# A minibinder against a RelE-family toxin from Algoriphagus

The starting design was a 93-residue, three-helix minibinder set against a RelE-family toxin, part of a toxin-antitoxin system from Algoriphagus. All structures and binding outcomes described here were predicted by computer rather than measured.

Target sequence: MKIVWSERSLKDLDFIFEFYVFSASINVAQKITGKLIEKVKILTSYPEIGVVENLDFDVPFEYRYIIEGNYKIIYRIVEQKAILIARVFDTRMDPKKKTV

Starting binder sequence: SMSKLEELKRKGREYKSQGERAQKFKSRLEGRVPPSLEKSFEELAKKVIKKADRIIELLSNPNPSEKDLKEAESILEEIKKDQKEFMKKYESQ

The binder sat against a target helix bearing the aromatic residues F15, F19, Y20 and F22. Its first helix ran along F15, F19 and F22, while its R21, R28 and R32 formed salt bridges with the target's acidic D12, D14 and E18. Its second helix covered F22, and its third reached from F19 and S23 to the target's D90 and R92.

Each round tested substitutions in the binder against the baseline, the best design up to that point.

## Round 1: F86Y

The binder's F86, in helix 3, packed against target F19 and S23. All told, the F86Y variant was predicted to bind much more weakly, and the baseline stood. No reliable pose emerged, so its contacts could not be read. Tyrosine adds only a hydroxyl, which may be costly to bury in a largely nonpolar site.

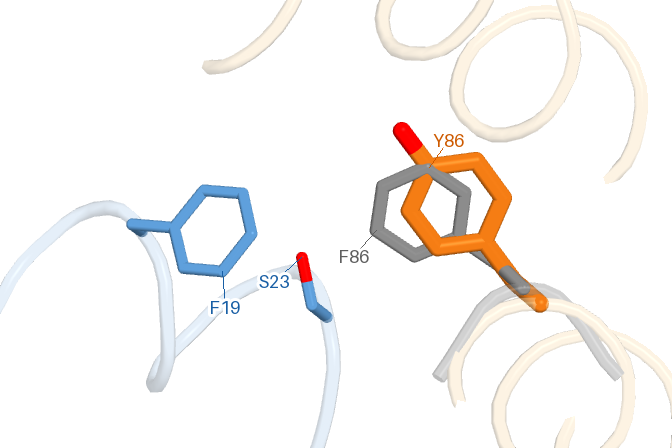
F86Y laid onto the baseline's pose near target F19 and S23, with the old side chain gray, the new one orange and target residues blue. The close-ups each come from a single predicted structure, whose polar contacts are dashed; only those that persist from model to model count as bonds in the text.

## Round 2: M87L

The neighboring M87 rested on target Y20 and S23. Introducing M87L brought no real shift in predicted binding, and it was not kept. Leucine retained both partners and also reached target A24, so one medium-sized hydrophobic side chain apparently served as well as another.

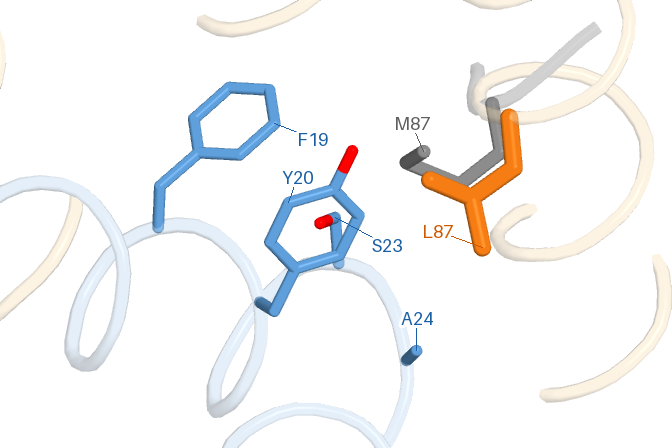
M87L beside target F19, Y20, S23 and A24.

## Round 3: Q18S+F25I+R32M

In the binder's first helix, Q18 grazed target V21 and F22, and F25 lay across F15, E18 and F19. Loop residue R32 paired with target D12, packed on F15 and K97, and sat near the like-charged R87. Under Q18S+F25I+R32M, computed affinity hardly moved, leaving the baseline in place.

S18 remained marginal, I25 gave up target F19, and M32 packed against D12 and F15. Losing the salt bridge may have been offset by relief from repulsion with target R87.

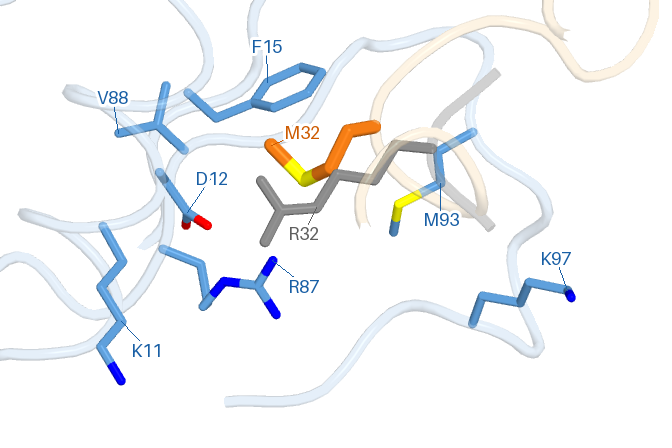
R32M among target K11, D12, F15, R87, M93 and K97.

## Round 4: F25L+R28N+R32F

Alongside F25 and R32, this round replaced the binder's R28, which bridged to target D14 and E18 and leaned on F15. Overall, the variant was expected to bind no differently, and it was set aside.

L25 held target F15 and E18, F32 packed on D12 and F15, and N28 found no lasting partner. The salt bridges of both arginines thus seemed dispensable in this combination, perhaps because exposed ion pairs gain little over contact with water.

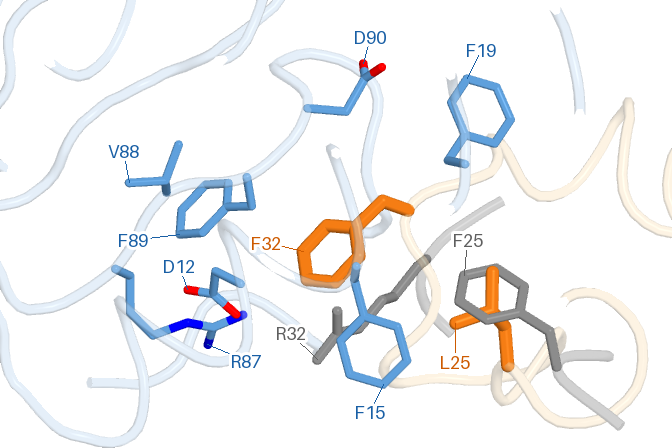
R32F and F25L near target D12, F15, F19, R87 and D90.

## Round 5: L29V+L44H+V48A

The binder's L29 touched target F15 and F19, while L44 and V48 in helix 2 met F22. These substitutions produced a steep decline in predicted binding and were discarded. The complex could not be placed with confidence. Shortening two side chains and making another more polar probably stripped nonpolar cover from the target's rings, although the individual effects could not be separated.

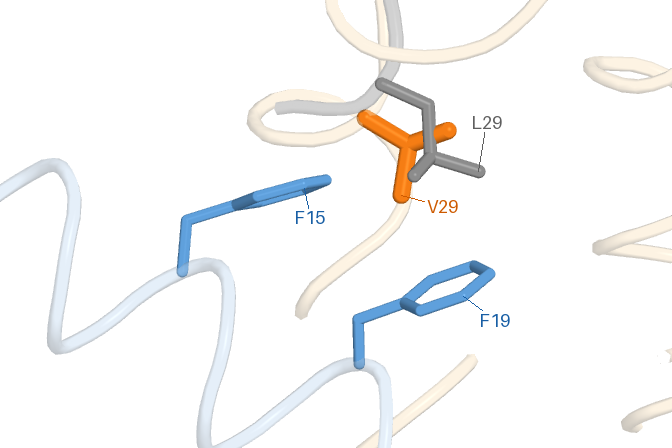
L29V next to target F15 and F19.

## Round 6: Q18L+F25W+Q83V

Here the lightly engaged Q18 and the ring of F25 changed together with the binder's Q83, which packed on target S23 and hydrogen-bonded to the backbone of F22 and A24. Modelled affinity moved sharply downward, and the baseline remained.

L18 packed on target V21 and F22, and W25 kept the old ring's partners. V83 still touched S23, but a valine side chain cannot form hydrogen bonds. That loss was a plausible cause, as was crowding by tryptophan, since the binder's R28 also left F15 and its A45 left F22.

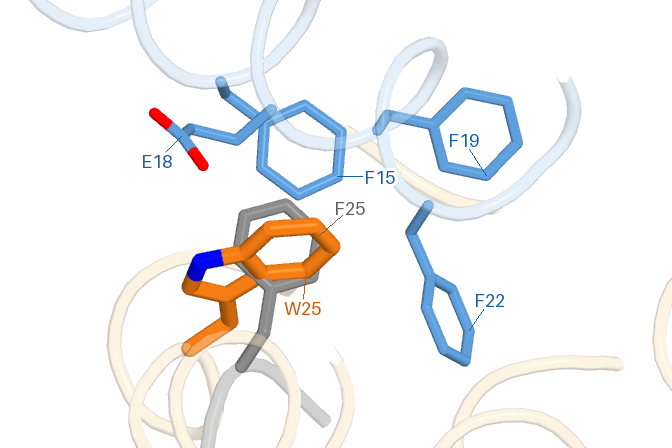
F25W against target F15, E18, F19 and F22.

## Round 7: Q18L+F41Y+S92L

Q18L was next combined with substitutions at the binder's F41, which lay on target F19 and F22 from helix 2, and S92, a tail residue without a steady partner. All told, this variant was predicted to bind more strongly, and it became the baseline.

L18 packed on target F22, Y41 kept both aromatic partners, and L92 stayed clear of the target. Extra nonpolar cover for F22 may have helped, but no substitution could be credited alone. The gain came even though the binder's R28 lost its salt bridge to target E18.

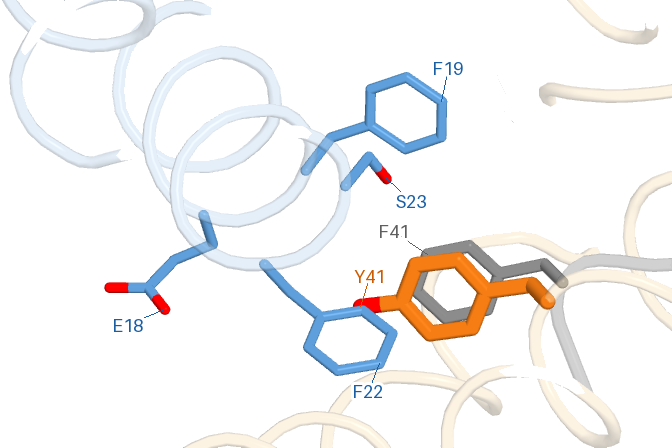
F41Y with target E18, F19, F22 and S23.

## Round 8: M87L

On the new baseline, the binder's M87 still contacted target Y20 and S23. Introducing leucine gave no appreciable shift in computed binding, so methionine stayed. L87 again added target A24, a reminder that an extra contact need not bring extra affinity.

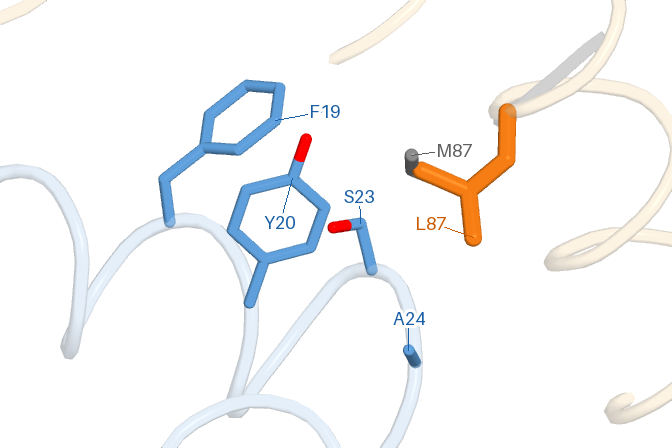
M87L near target F19, Y20, S23 and A24.

## Round 9: R21Y+F25L+R32E

The binder's R21 formed a salt bridge with target E18, F25 spanned F15, E18 and F19, and R32 paired with D12. Under these three substitutions, predicted affinity moved downward, and none was retained.

Y21 merely packed on E18, while L25 only brushed it and lost both aromatic partners. E32 found a salt bridge with target R8 but placed a negative charge beside D12. Either the charge changes or the thinner packing could have been responsible, although F25L had been tolerated in round 4.

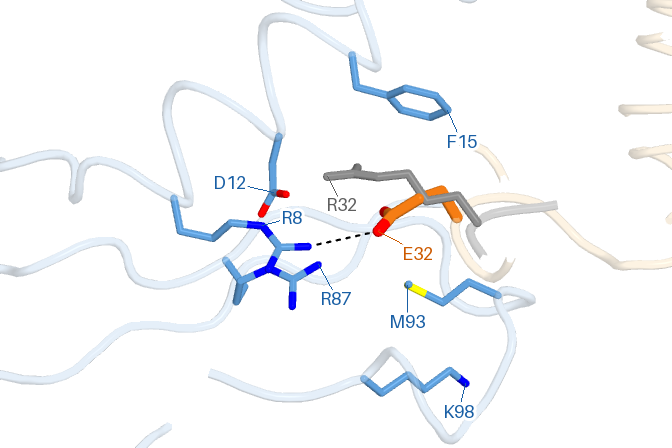
R32E among target R8, D12, F15, R87, M93 and K98.

## Round 10: L44F+A45F+F86I

The binder's L44 and A45 both met target F22, and F86 sat on F19 and S23. Taken together, L44F+A45F+F86I was expected to bind far more weakly, so the baseline held.

Both new rings touched F22, but the binder's Y41 and V48 lost it, and L29 lost F19. I86 made only a glancing contact with S23. The added bulk probably displaced existing packing, though the β-branched isoleucine may also have fitted poorly.

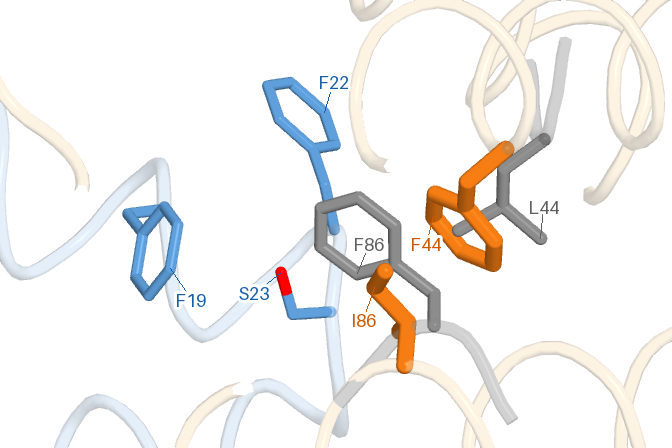
F86I and L44F around target F19, F22 and S23.

## Round 11: R32Y+F86Y+Y90Q

R32, the partner of target D12, and F86, on target F19 and S23, were replaced along with the binder's Y90. That tyrosine packed on target F19, Y20 and R92 and hydrogen-bonded to D90 and R92. The result was a decline in modelled binding, and the variant was dropped.

Y32 hydrogen-bonded to target R8 and packed on F15, M93 and K97. Q90 kept F19 and made hydrogen bonds with Y20 and R92. Y86 retained the old ring's contacts, so tyrosine could fit there. Its hydroxyl remained a suspect after round 1, but the contacts did not explain the decline.

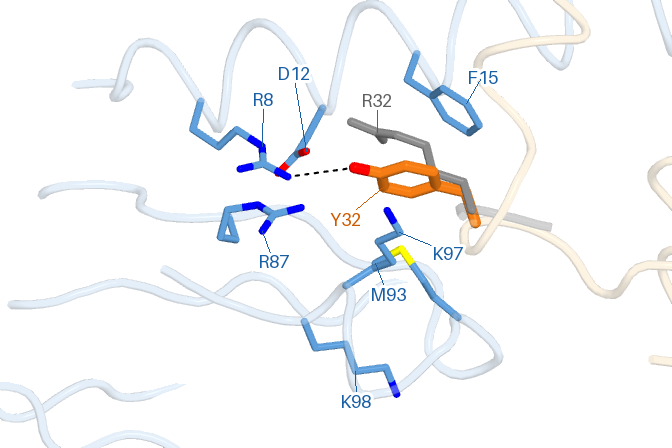
R32Y with target R8, D12, F15, R87, M93 and K97.

## Round 12: F86Q

The binder's F86, against target F19 and S23, was then changed on its own. Under F86Q, computed affinity fell steeply, and phenylalanine was retained. No trustworthy pose was obtained. An amide offers little nonpolar surface and needs hydrogen-bond partners, which this site probably could not supply.

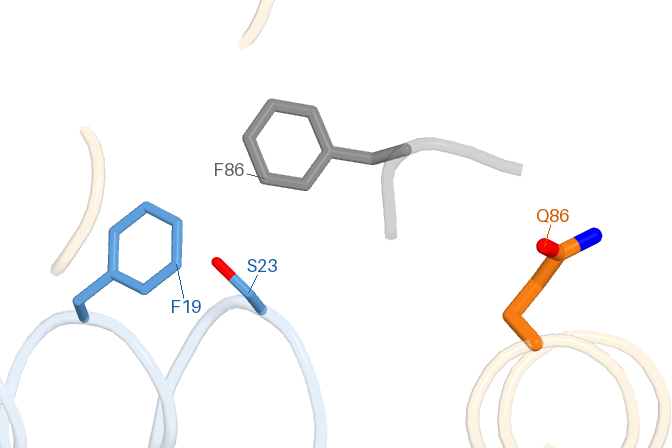
F86Q laid onto the baseline's pose beside target F19 and S23.

## Round 13: Y41I

The binder's Y41 lay against target F19 and F22. On balance, the Y41I variant was predicted to bind more weakly and was not adopted. Isoleucine touched both rings, but the binder's L29 lost target F19 and its Q83 lost the hydrogen bond to A24. A broad aromatic side chain at position 41 appeared to support the surrounding interface better.

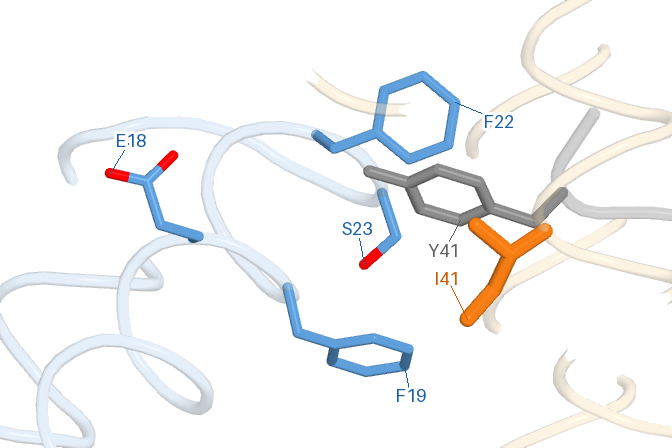
Y41I near target E18, F19, F22 and S23.

## Round 14: R21Y+A22I+M87L

The binder's R21 paired with target E18, A22 touched F22, and M87 rested on Y20 and S23. Introducing R21Y+A22I+M87L lowered predicted binding, and the baseline was unchanged.

Y21 hydrogen-bonded to E18, I22 packed on F22, and L87 traded Y20 for A24. The binder's F25 lost its hold on target F15, E18 and F19, suggesting that bulkier neighbors had lifted it away. M87L alone had been neutral, which pointed toward the helix 1 substitutions.

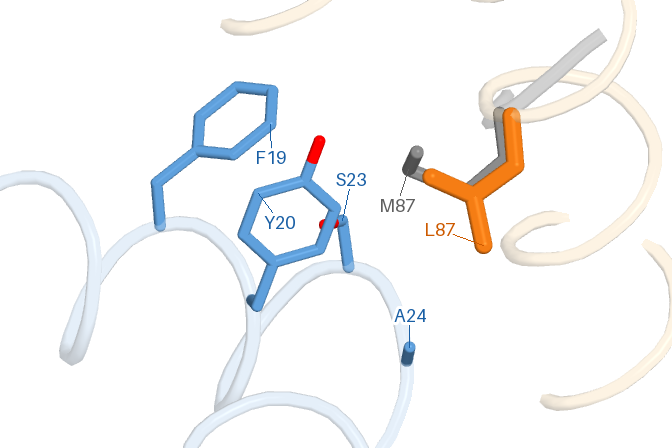
M87L alongside target F19, Y20, S23 and A24.

## Round 15: F86L

Leucine next replaced the binder's F86 at its site on target F19 and S23. Under F86L, expected affinity stayed about level, and the baseline was kept. L86 packed on S23 without reaching F19. Set beside the tyrosine and glutamine results, this suggested that a suitably shaped nonpolar side chain mattered more than an aromatic ring.

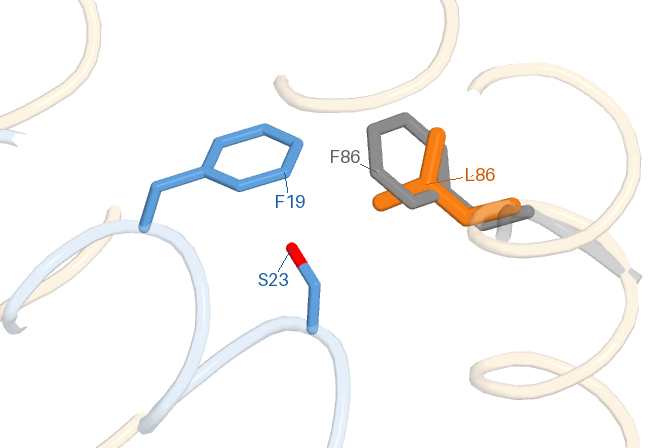
F86L facing target F19 and S23.

## Round 16: E91G

E91, in the binder's tail, made only faint contact with target Y20, N70 and R92. All told, the E91G variant was predicted to bind more strongly and became the baseline.

The backbone of G91 hydrogen-bonded to target R92. The binder's L37 and L92 now packed on target F19, and its R28 bonded to the backbone of K11, while its Y90 gave up F19 and the hydrogen bonds to D90 and R92. Glycine permits backbone angles unfavorable to other residues, and probably let the tail settle into a better arrangement.

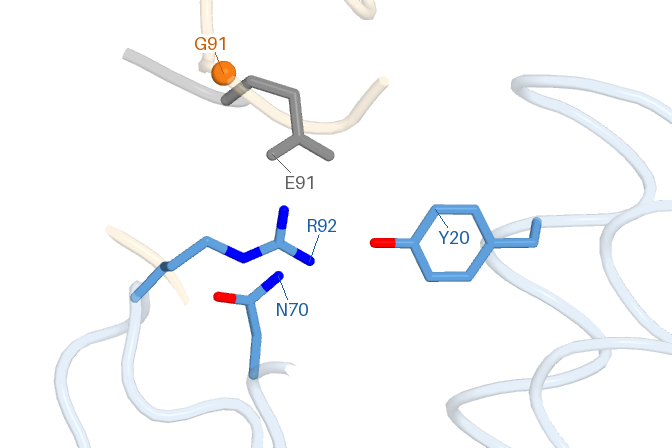
E91G beside target Y20, N70 and R92.

## The resulting design

The best design carried Q18L+F41Y+E91G+S92L. It was predicted to bind more strongly than the starting design, with a confidently modelled interface.

Final binder sequence: SMSKLEELKRKGREYKSLGERAQKFKSRLEGRVPPSLEKSYEELAKKVIKKADRIIELLSNPNPSEKDLKEAESILEEIKKDQKEFMKKYGLQ

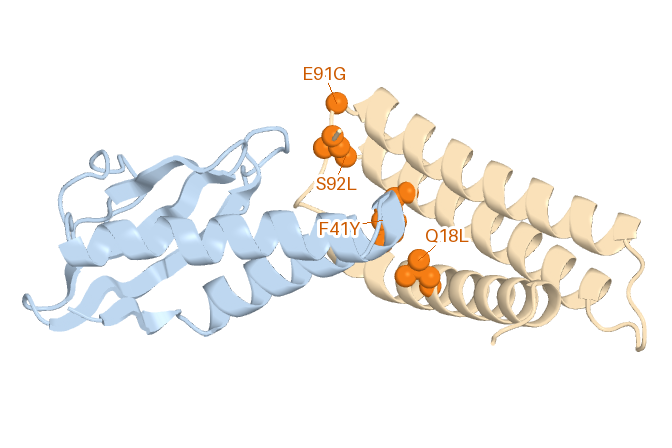
The whole final complex, with the target pale blue, the binder pale orange and side chains that differ from the start as orange spheres.

## What the target wants from a binder

The predictions favored close nonpolar packing around target F15, F19 and F22. Binder positions 25 and 29 covered F15 and F19, positions 18, 22, 44, 45 and 48 surrounded F22, and position 41 spanned F19 and F22, where tyrosine outperformed isoleucine. Position 86 suited phenylalanine or leucine, and position 87 methionine or leucine. Glycine was favored at 91, where it accompanied packing of the binder's L92 on target F19 and M93.

The binder's Q83 and R21 seemed worth keeping for their polar contacts with the target backbone and E18, although neither was tested alone. Its R28 and R32 were more negotiable. The clearest thing to avoid was a polar group at position 86. Combined substitutions also argued against enlarging the alanines at 22 and 45, or thinning the hydrophobic cover at 29, 44 and 48.